# Fitting a nanobody to a charged patch on a DUF695 protein

A surface crowded with charge asks a lot of a binder, because every charged group that loses its water needs a partner in return. This site, on a DUF695 domain-containing protein from Burkholderiales, combined an arginine-rich helix, a few nonpolar side chains and a loop of alternating aspartates and arginines.

Target sequence: MRLTPVSAMAAALLLAALPATAYEQTFADPGVVVSAPGLGGGPALKVELHAEAVPQADSTRICAGRFLRELVKRPDMPDRDRIYRAPLDQANFLVLYILEAEGRKTLHAHLLGALRGSQCLEAHFSRPMQSEDEAESWRRSFAGASLRAAPGR

Starting nanobody: QVQLQESGGGLVQPGGSLRLSCSASGSTRFIFEMGWYRQALGKQRELVANITRRGRTKYIDSVKGRFTISRDNAKNMVYLQMNSLKPEDTAVYFCNAKAYDFDTFIDDLDYWGQGTQVTVSS

Here is the predicted structure of the unmutated complex.
């Protein structure tokens, strides 16, 4: 069986269109919606949600501080000027960097927040870096990203 | 809560050498950069050299090839080897350390030593 030129083009166009959809995933435990409207999905994108019970997690600032304090202790982390960190809004904080291991570069993003004053949330996005110019577009992909309680939770 | 102490300044003839040392004490774990700044009489303080936690260095153009910054992370020390000194290098040299501020998490912290005088004169 051979793909016709039209069939191959249609398949390529469909695949390109599908990865461009905005990322949104509902996690059940804990019940959280992770949203990144500017981020396309794809098979190489990994997203993990982590939650930690923190009795005094009153704000995203507390959770981001706890996360960053542990992150920068890791010996594989790049220098300060290679770690992007900024609030997205009062409830969401973003940390971005690139790791290199065995000659391969991986894009990393951590979306941080607090849930009901008792949990710190971390959504960890990662994927292989395809080209050197992806670092800036990676950062812009998280504009408007959020963590929020899932409905009915 | 970082304290910095410089040593190694002094009077030297043109073409001579000096080595500045700076020790950091206190809450040093979150220092991500150390460096040297200088201030000549009547001028603003300027960067001379810095070094990151992973050893990346930066120098101003006027000292490249003559000055070398290095560090000993185990001892929280930073050094500035100054060779081929010129009268224009005369200044007070200040050690600087930059650290994460996790209480505010938006800002970084700067710490400064008291300064050590370097005078290059015949």
């Amino acid at each position: 069986m051979r793909l016709t030129p039209v069939s191959a083009m249609a398949a390529a166009l469909l695949l390109a269109a599908l990865p461009a959809t905005a990322y949104e995933q509902t996690f059940a435990d804990p019940g959280v919606v992770v949203s990144a409207p500017g981020l396309g999905g794809g098979p190489a994108l990994k997203v993990e949600l982590h939650a930690e019970a923190v009795p005094q997690a009153d704000s995203t600032r507390i959770c981001a501080g706890r996360f960053l304090r542990e992150l920068v202790k890791r010996p594989d982390m790049p220098d300060r000027d290679r770690i992007y960190r900024a609030p997205l809004d009062q409830a969401n904080f973003l940390v971005l960097y690139i790791l290199e291991a065995e000659g391969r570069k991986t894009l990393h993003a951590h979306l941080l927040g607090a849930l009901r004053g008792s949990q710190c949330l971390e959504a960890h996005f990662s994927r292989p870096m395809q080209s050197e110019d992806e670092a800036e577009s990676w950062r812009r992909s998280f504009a408007g990203a959020s963590l929020r309680a899932a409905p009915g939770r | 809560q970082v304290q910095l102490q410089e040593s190694g300044g002094g009077l030297v003839q043109p073409g001579g050498s000096l080595r500045l040392s700076c020790s950091a004490s206190g809450s040093t774990r979150f220092i991500f950069e150390m460096g040297w700044y200088r201030q000549a009489l009547g001028k603003q303080r300027e960067l001379v050299a810095n070094i990151t936690r992973r050893g990346r260095t930066k120098y101003i153009d006027s000292v490249k090839g003559r000055f070398t910054i290095s560090r000993d992370n185990a001892k929280n020390m930073v050094y500035l080897q100054m060779n081929s000194l010129k009268p224009e290098d005369t200044a007070v040299y200040f050690c600087n350390a930059k650290a994460y501020d996790f209480d505010t998490f938006i800002d970084d912290l700067d710490y400064w030593g008291q300064g050590t005088q370097v005078t290059v004169s015949s």

All structures were computed, and effects on binding were inferred from those models rather than measured. Numbering runs sequentially along each chain, without an antibody scheme. Each round edited the template, meaning the best design so far, and was compared with it.

At the start, the nanobody's CDR1 lay against the target's helix and Arg80, and CDR2 met the loop around the target's Asp79. CDR3 reached across the helix to the target's strand residues Arg85 and Phe93.

## Round 1: Arg53 to Ser and Ile106 to Tyr

Predicted affinity fell with these edits. In CDR2, Arg53 had hydrogen-bonded to the backbone of the target's Met77, whereas serine only grazed Asp79. In CDR3, Tyr106 remained as peripheral as the isoleucine had been. The nanobody's Arg54 also lost its packing on the target's Pro78. Neither edit could be blamed alone.

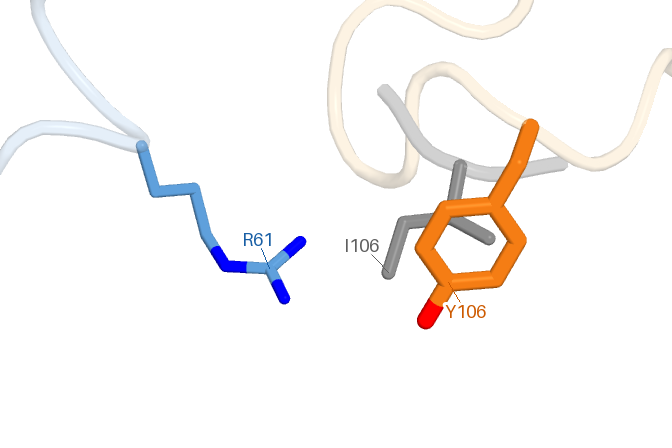
Ile106 to Tyr near the target's Arg61, with the old side chain in gray, the new one in orange and target residues in blue. These views use one predicted model apiece and draw its polar contacts as dashes; a bond that most other predictions lack is treated as absent in the text.

## Round 2: Arg56 to Lys

This CDR2 edit caused a large fall in predicted affinity. Arg56 had formed salt bridges with the target's Asp79 and Asp81, despite the nearby positive Arg82. With lysine, the complex could not be modelled confidently. The charge was unchanged, which suggested that arginine's broad, flat guanidinium group mattered for spanning the acids.

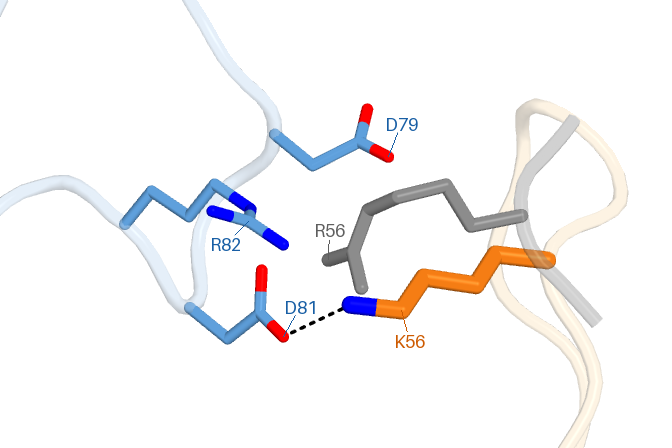
Arg56 to Lys beside the target's Asp79, Asp81 and Arg82.

## Round 3: Arg54 to Phe

Predicted affinity fell sharply. Phenylalanine still packed on the target's Pro78 and Asp79, but CDR2 lost hydrogen bonds to the backbone of Pro75 and Met77, and from its own backbone to Asp79. A nonpolar ring was probably a poor neighbor for this polar loop.

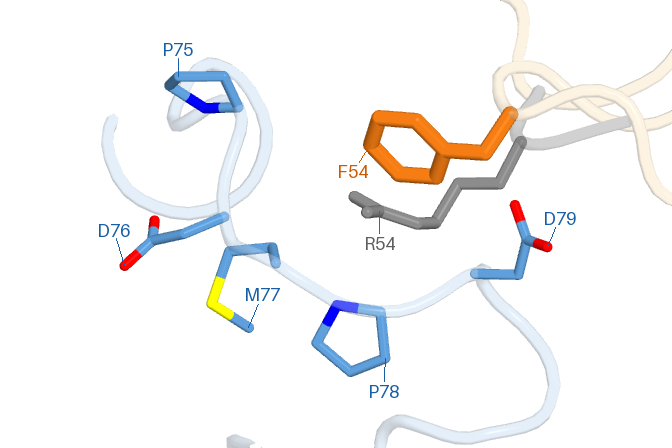
Arg54 to Phe along the target's Pro75 to Asp79.

## Round 4: Thr52 to Ile and Asp108 to Glu

Together, these brought a steep fall in predicted affinity. Thr52 in CDR2 had hydrogen-bonded to the target's Asp79, and Asp108 in CDR3 had paired with Arg80 and Arg85. The variant had no reliable binding geometry. Glutamate kept its charge while isoleucine removed a hydroxyl, making position 52 the likelier, though unproven, culprit.

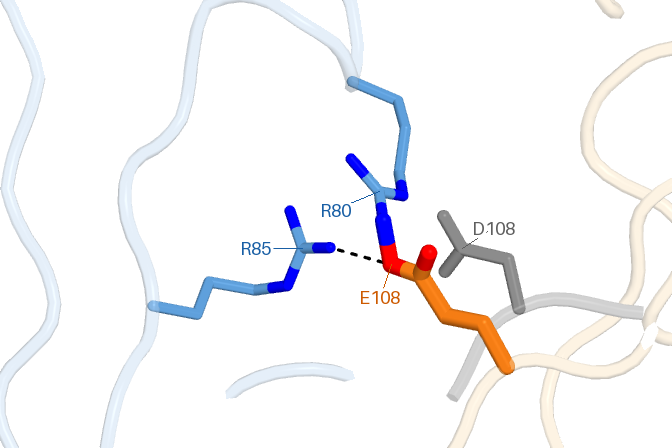
Asp108 to Glu with the target's Arg80 and Arg85.

## Round 5: Tyr100 to Ile and Thr104 to Val

Predicted affinity dropped a long way after these CDR3 edits, and the nanobody's placement became uncertain. Tyr100 had rested on the target's Val72, Arg80 and Arg85, while Thr104 only brushed Arg61. Aromatic rings pack well against arginines, so losing the tyrosine was a plausible cause.

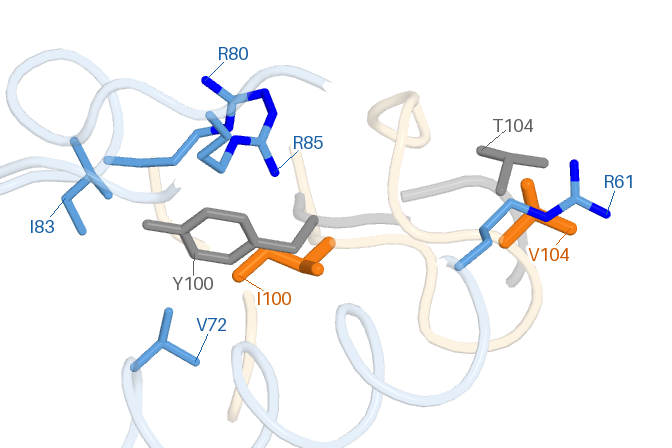
Tyr100 to Ile and Thr104 to Val near the target's Arg61, Val72, Arg80 and Arg85.

## Round 6: Arg56 to Ile

Isoleucine sent predicted affinity far down, with no trustworthy model of the complex. It could offer the target's Asp79 and Asp81 neither charge nor hydrogen bonds. Alongside the lysine result, this pointed to a need for arginine itself.

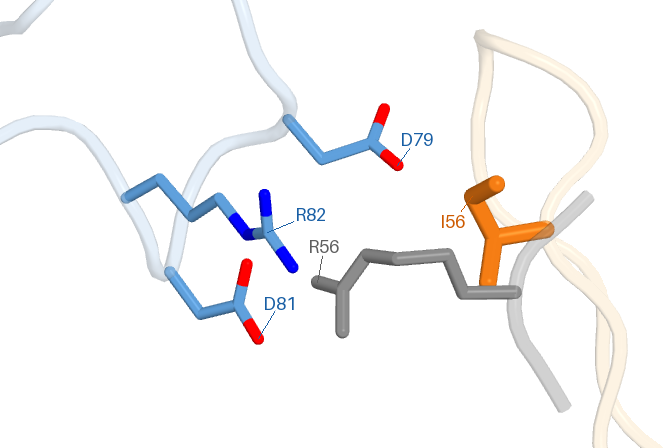
Arg56 to Ile by the target's Asp79, Asp81 and Arg82.

## Round 7: Thr52 to Arg and Asp108 to Val

The outcome was a large fall in predicted affinity, without a dependable pose. Valine removed the acid facing the target's Arg80 and Arg85, and arginine put bulk where a small hydroxyl had met Asp79. Either could have been responsible.

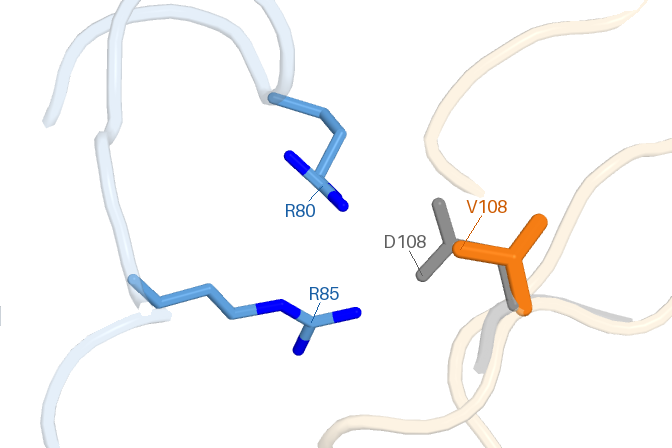
Asp108 to Val, laid onto the template's pose, with the target's Arg80 and Arg85.

## Round 8: Phe102 to Leu

Predicted affinity rose, and this variant became the template. Phe102 had packed on the target's Leu68, Arg69 and Val72, yet leucine made no consistent contact. Instead, the nanobody's Phe105 gained packing on Val72 and its Ile106 on Gly65, while Phe30 lost Arg69. Removing the ring apparently let CDR3 settle differently, with other side chains covering the helix.

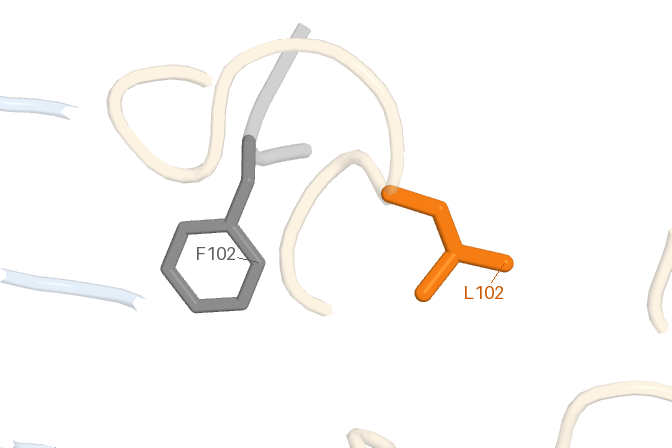
Phe102 to Leu, with the old binder laid onto the new pose and no target residue close enough to draw.

## Round 9: Arg54 to Ser and Asp108 to Glu

This pair raised predicted affinity, and both edits joined Leu102 in the template. Ser54 gave up arginine's contacts with the target's Pro75, Met77 and Pro78, but kept the backbone hydrogen bond to Asp79 and added one from its side chain. Compared with round 3, this suggested that bonding to Asp79 mattered more than reach.

The longer Glu108 retained the salt bridges to the target's Arg80 and Arg85 and added packing on Arg80, although Tyr100 lost its packing on Arg85. The gain could not be divided between the edits, but glutamate's acceptability here strengthened the suspicion of Ile52 in round 4.

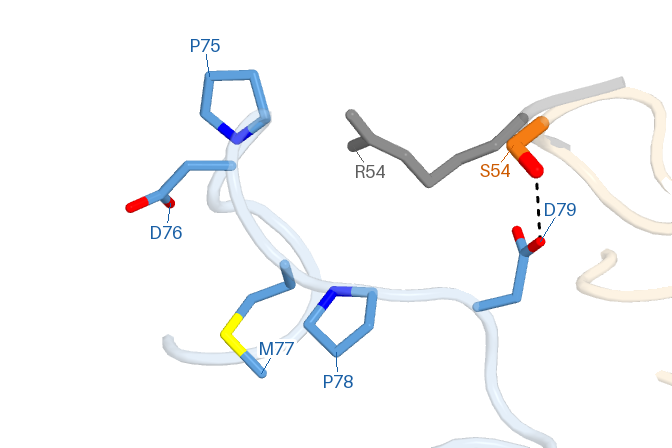
Arg54 to Ser beside the target's Pro75 to Asp79.

## Round 10: Thr104 to Asp and Ile106 to Ser

Predicted affinity fell heavily. In the current template, Ile106 packed on the target's Arg61, Ala64, Gly65 and Phe93, with a backbone hydrogen bond to Arg85. Serine lost all of this, and Asp104 found no lasting partner. CDR3 formed new backbone hydrogen bonds to Arg80, but the salt bridges from its Asp107 to Arg61 and Glu108 to Arg85 disappeared. Losing a nonpolar anchor may have let it slip.

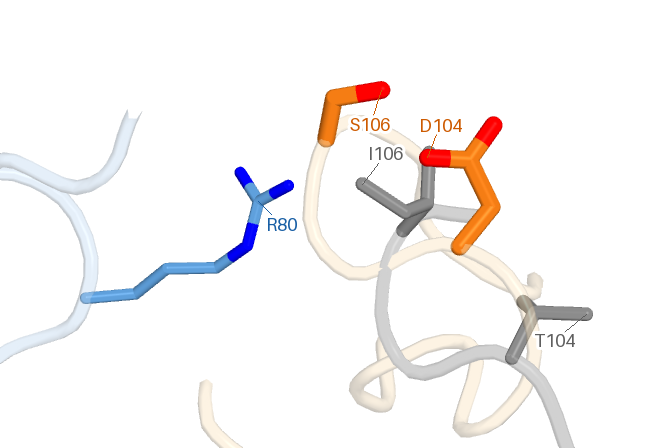
Ile106 to Ser and Thr104 to Asp near the target's Arg80, with the old binder laid onto the new pose.

## Round 11: Thr52 to Asp and Asp107 to Asn

These edits lowered predicted affinity greatly and left the pose unresolved. Asp52 would put a negative charge beside the target's Asp79, while Asn107 removed the charge that had paired with Arg61. Both looked unfavorable, but their effects were not separated.

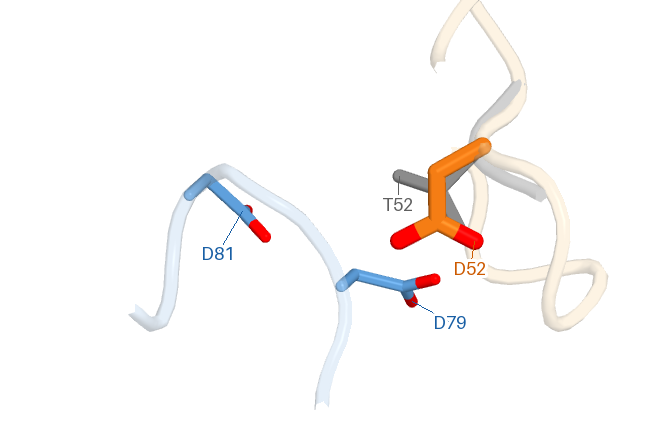
Thr52 to Asp, laid onto the template's pose, near the target's Asp79 and Asp81.

## Round 12: Phe30 to Trp and Phe105 to Tyr

A large fall in predicted affinity followed, with no convincing complex. Phe30 in CDR1 had packed on the target's Val72 and Lys73. Phe105 had covered Gly65, Leu68, Arg69 and Val72, its backbone bonding to Arg85. The helix may have left no room for a larger ring or an added hydroxyl.

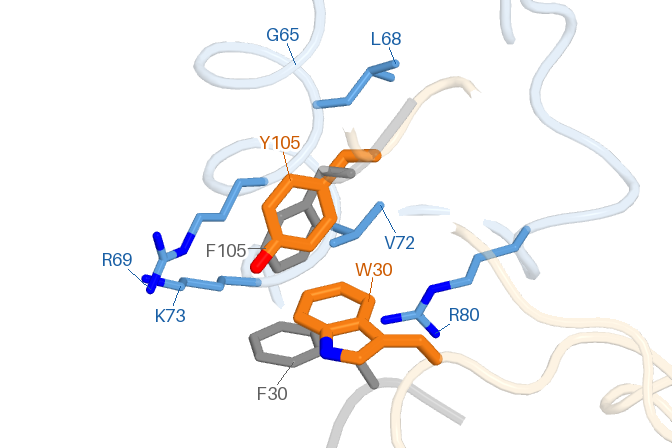
Phe30 to Trp and Phe105 to Tyr against the target's Gly65, Leu68, Arg69, Val72 and Lys73.

## Round 13: Arg53 to Ala

Predicted affinity held about steady, so the template kept arginine. By now Arg53 only skimmed the target's Val72 and Asp79, and alanine still skimmed Asp79. There seemed to be little to lose.

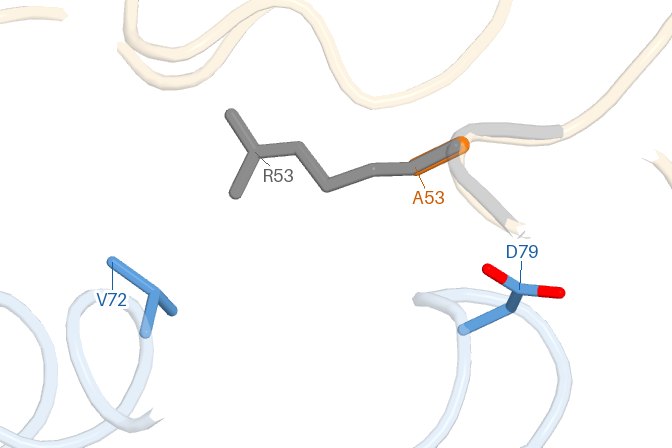
Arg53 to Ala near the target's Val72 and Asp79.

## Round 14: Asp107 to Leu

With leucine, predicted affinity plunged and no pose could be trusted. This edit isolated position 107, suggesting that its salt bridge to the target's Arg61 helped hold CDR3 in place.

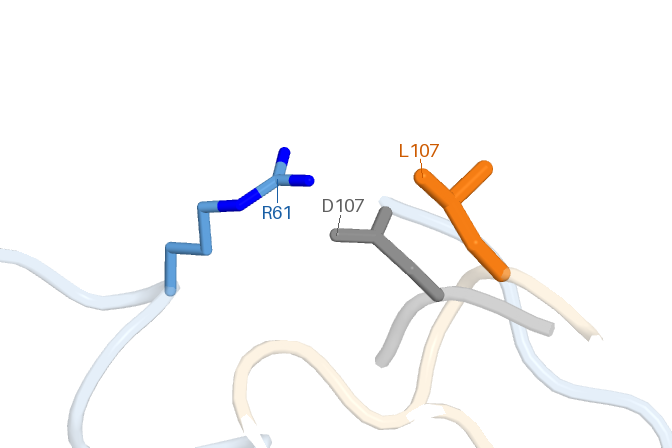
Asp107 to Leu beside the target's Arg61.

## Round 15: Ile106 to Leu

Swapping isomers lowered predicted affinity. Leucine packed on the same target residues, Arg61, Ala64, Gly65 and Phe93, and kept the backbone bond to Arg85. The contacts did not explain the fall, though isoleucine's branching may have fitted better.

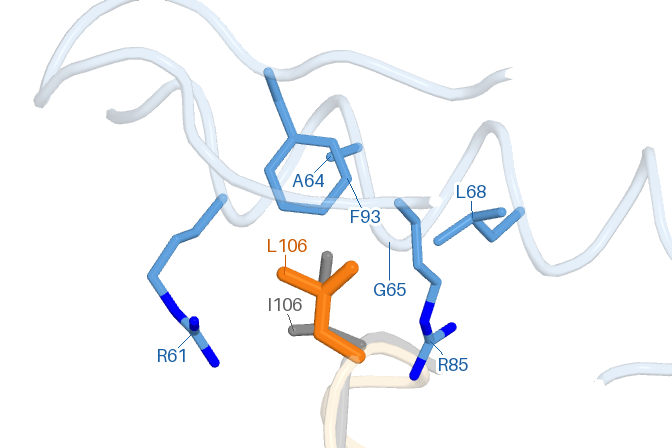
Ile106 to Leu among the target's Arg61, Ala64, Gly65, Arg85 and Phe93.

## Round 16: Asp107 to Tyr

Predicted affinity fell far below the template's. Tyrosine made only glancing contact with the target's Arg61 in place of the salt bridge. The nanobody's Tyr100 regained packing on Arg85, but its Ile106 lost Gly65. As with leucine, the missing negative charge was the simplest explanation.

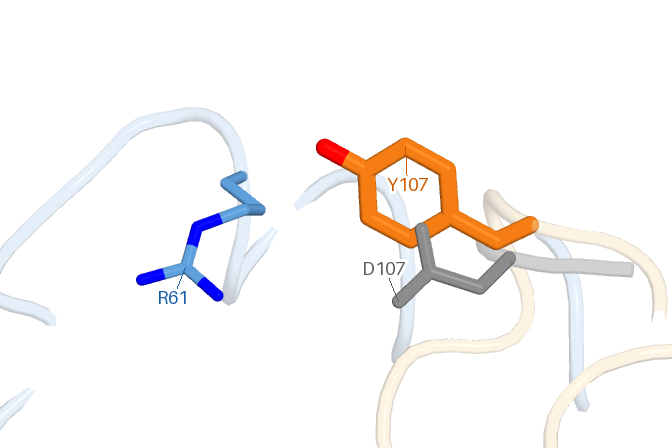
Asp107 to Tyr next to the target's Arg61.

## Round 17: Thr52 to Lys and Arg56 to Asn

Here predicted affinity fell steeply. Lys52 formed a salt bridge with the target's Asp81 but lost threonine's hydrogen bond to Asp79. Asn56 scarcely reached Asp79 and lost arginine's salt bridges. Relocating the positive charge apparently could not replace the original arrangement.

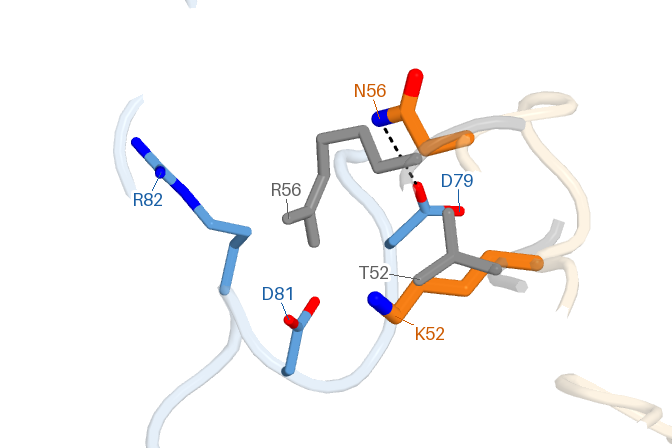
Thr52 to Lys and Arg56 to Asn by the target's Asp79, Asp81 and Arg82.

## The resulting design

The best design came from round 9 and carried Arg54 to Ser, Phe102 to Leu and Asp108 to Glu. Its interface was confidently modelled, and its predicted affinity was far above the starting nanobody's.

Final nanobody: QVQLQESGGGLVQPGGSLRLSCSASGSTRFIFEMGWYRQALGKQRELVANITRSGRTKYIDSVKGRFTISRDNAKNMVYLQMNSLKPEDTAVYFCNAKAYDLDTFIDELDYWGQGTQVTVSS

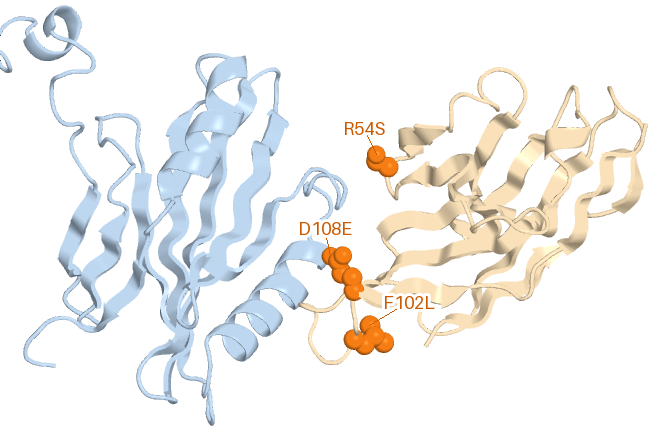
The final complex, with the target in pale blue, the nanobody in pale orange and side chains that differ from the start as orange spheres.

## What this target wants from a binder

At the target's Asp79 and Asp81, the predictions favored small hydroxyl side chains at binder positions 52 and 54, with arginine specifically at 56. Opposite the target's arginines they favored acids: Asp107 for Arg61, and Glu108 for Arg80 and Arg85.

Between these charges, the favored design packed Phe30, Tyr100, Phe105 and Ile106 against the helix, with the backbone at 105 and 106 bonding to the target's Arg85. Leucine suited position 102 better than phenylalanine, and position 53 appeared to contribute little.

The predictions argued against replacing Arg56, neutralizing Asp107, putting phenylalanine at 54 or trading Ile106 even for leucine. Replacing Thr52 or Tyr100, or enlarging the rings at 30 and 105, also looked risky, though those changes were only tried in pairs.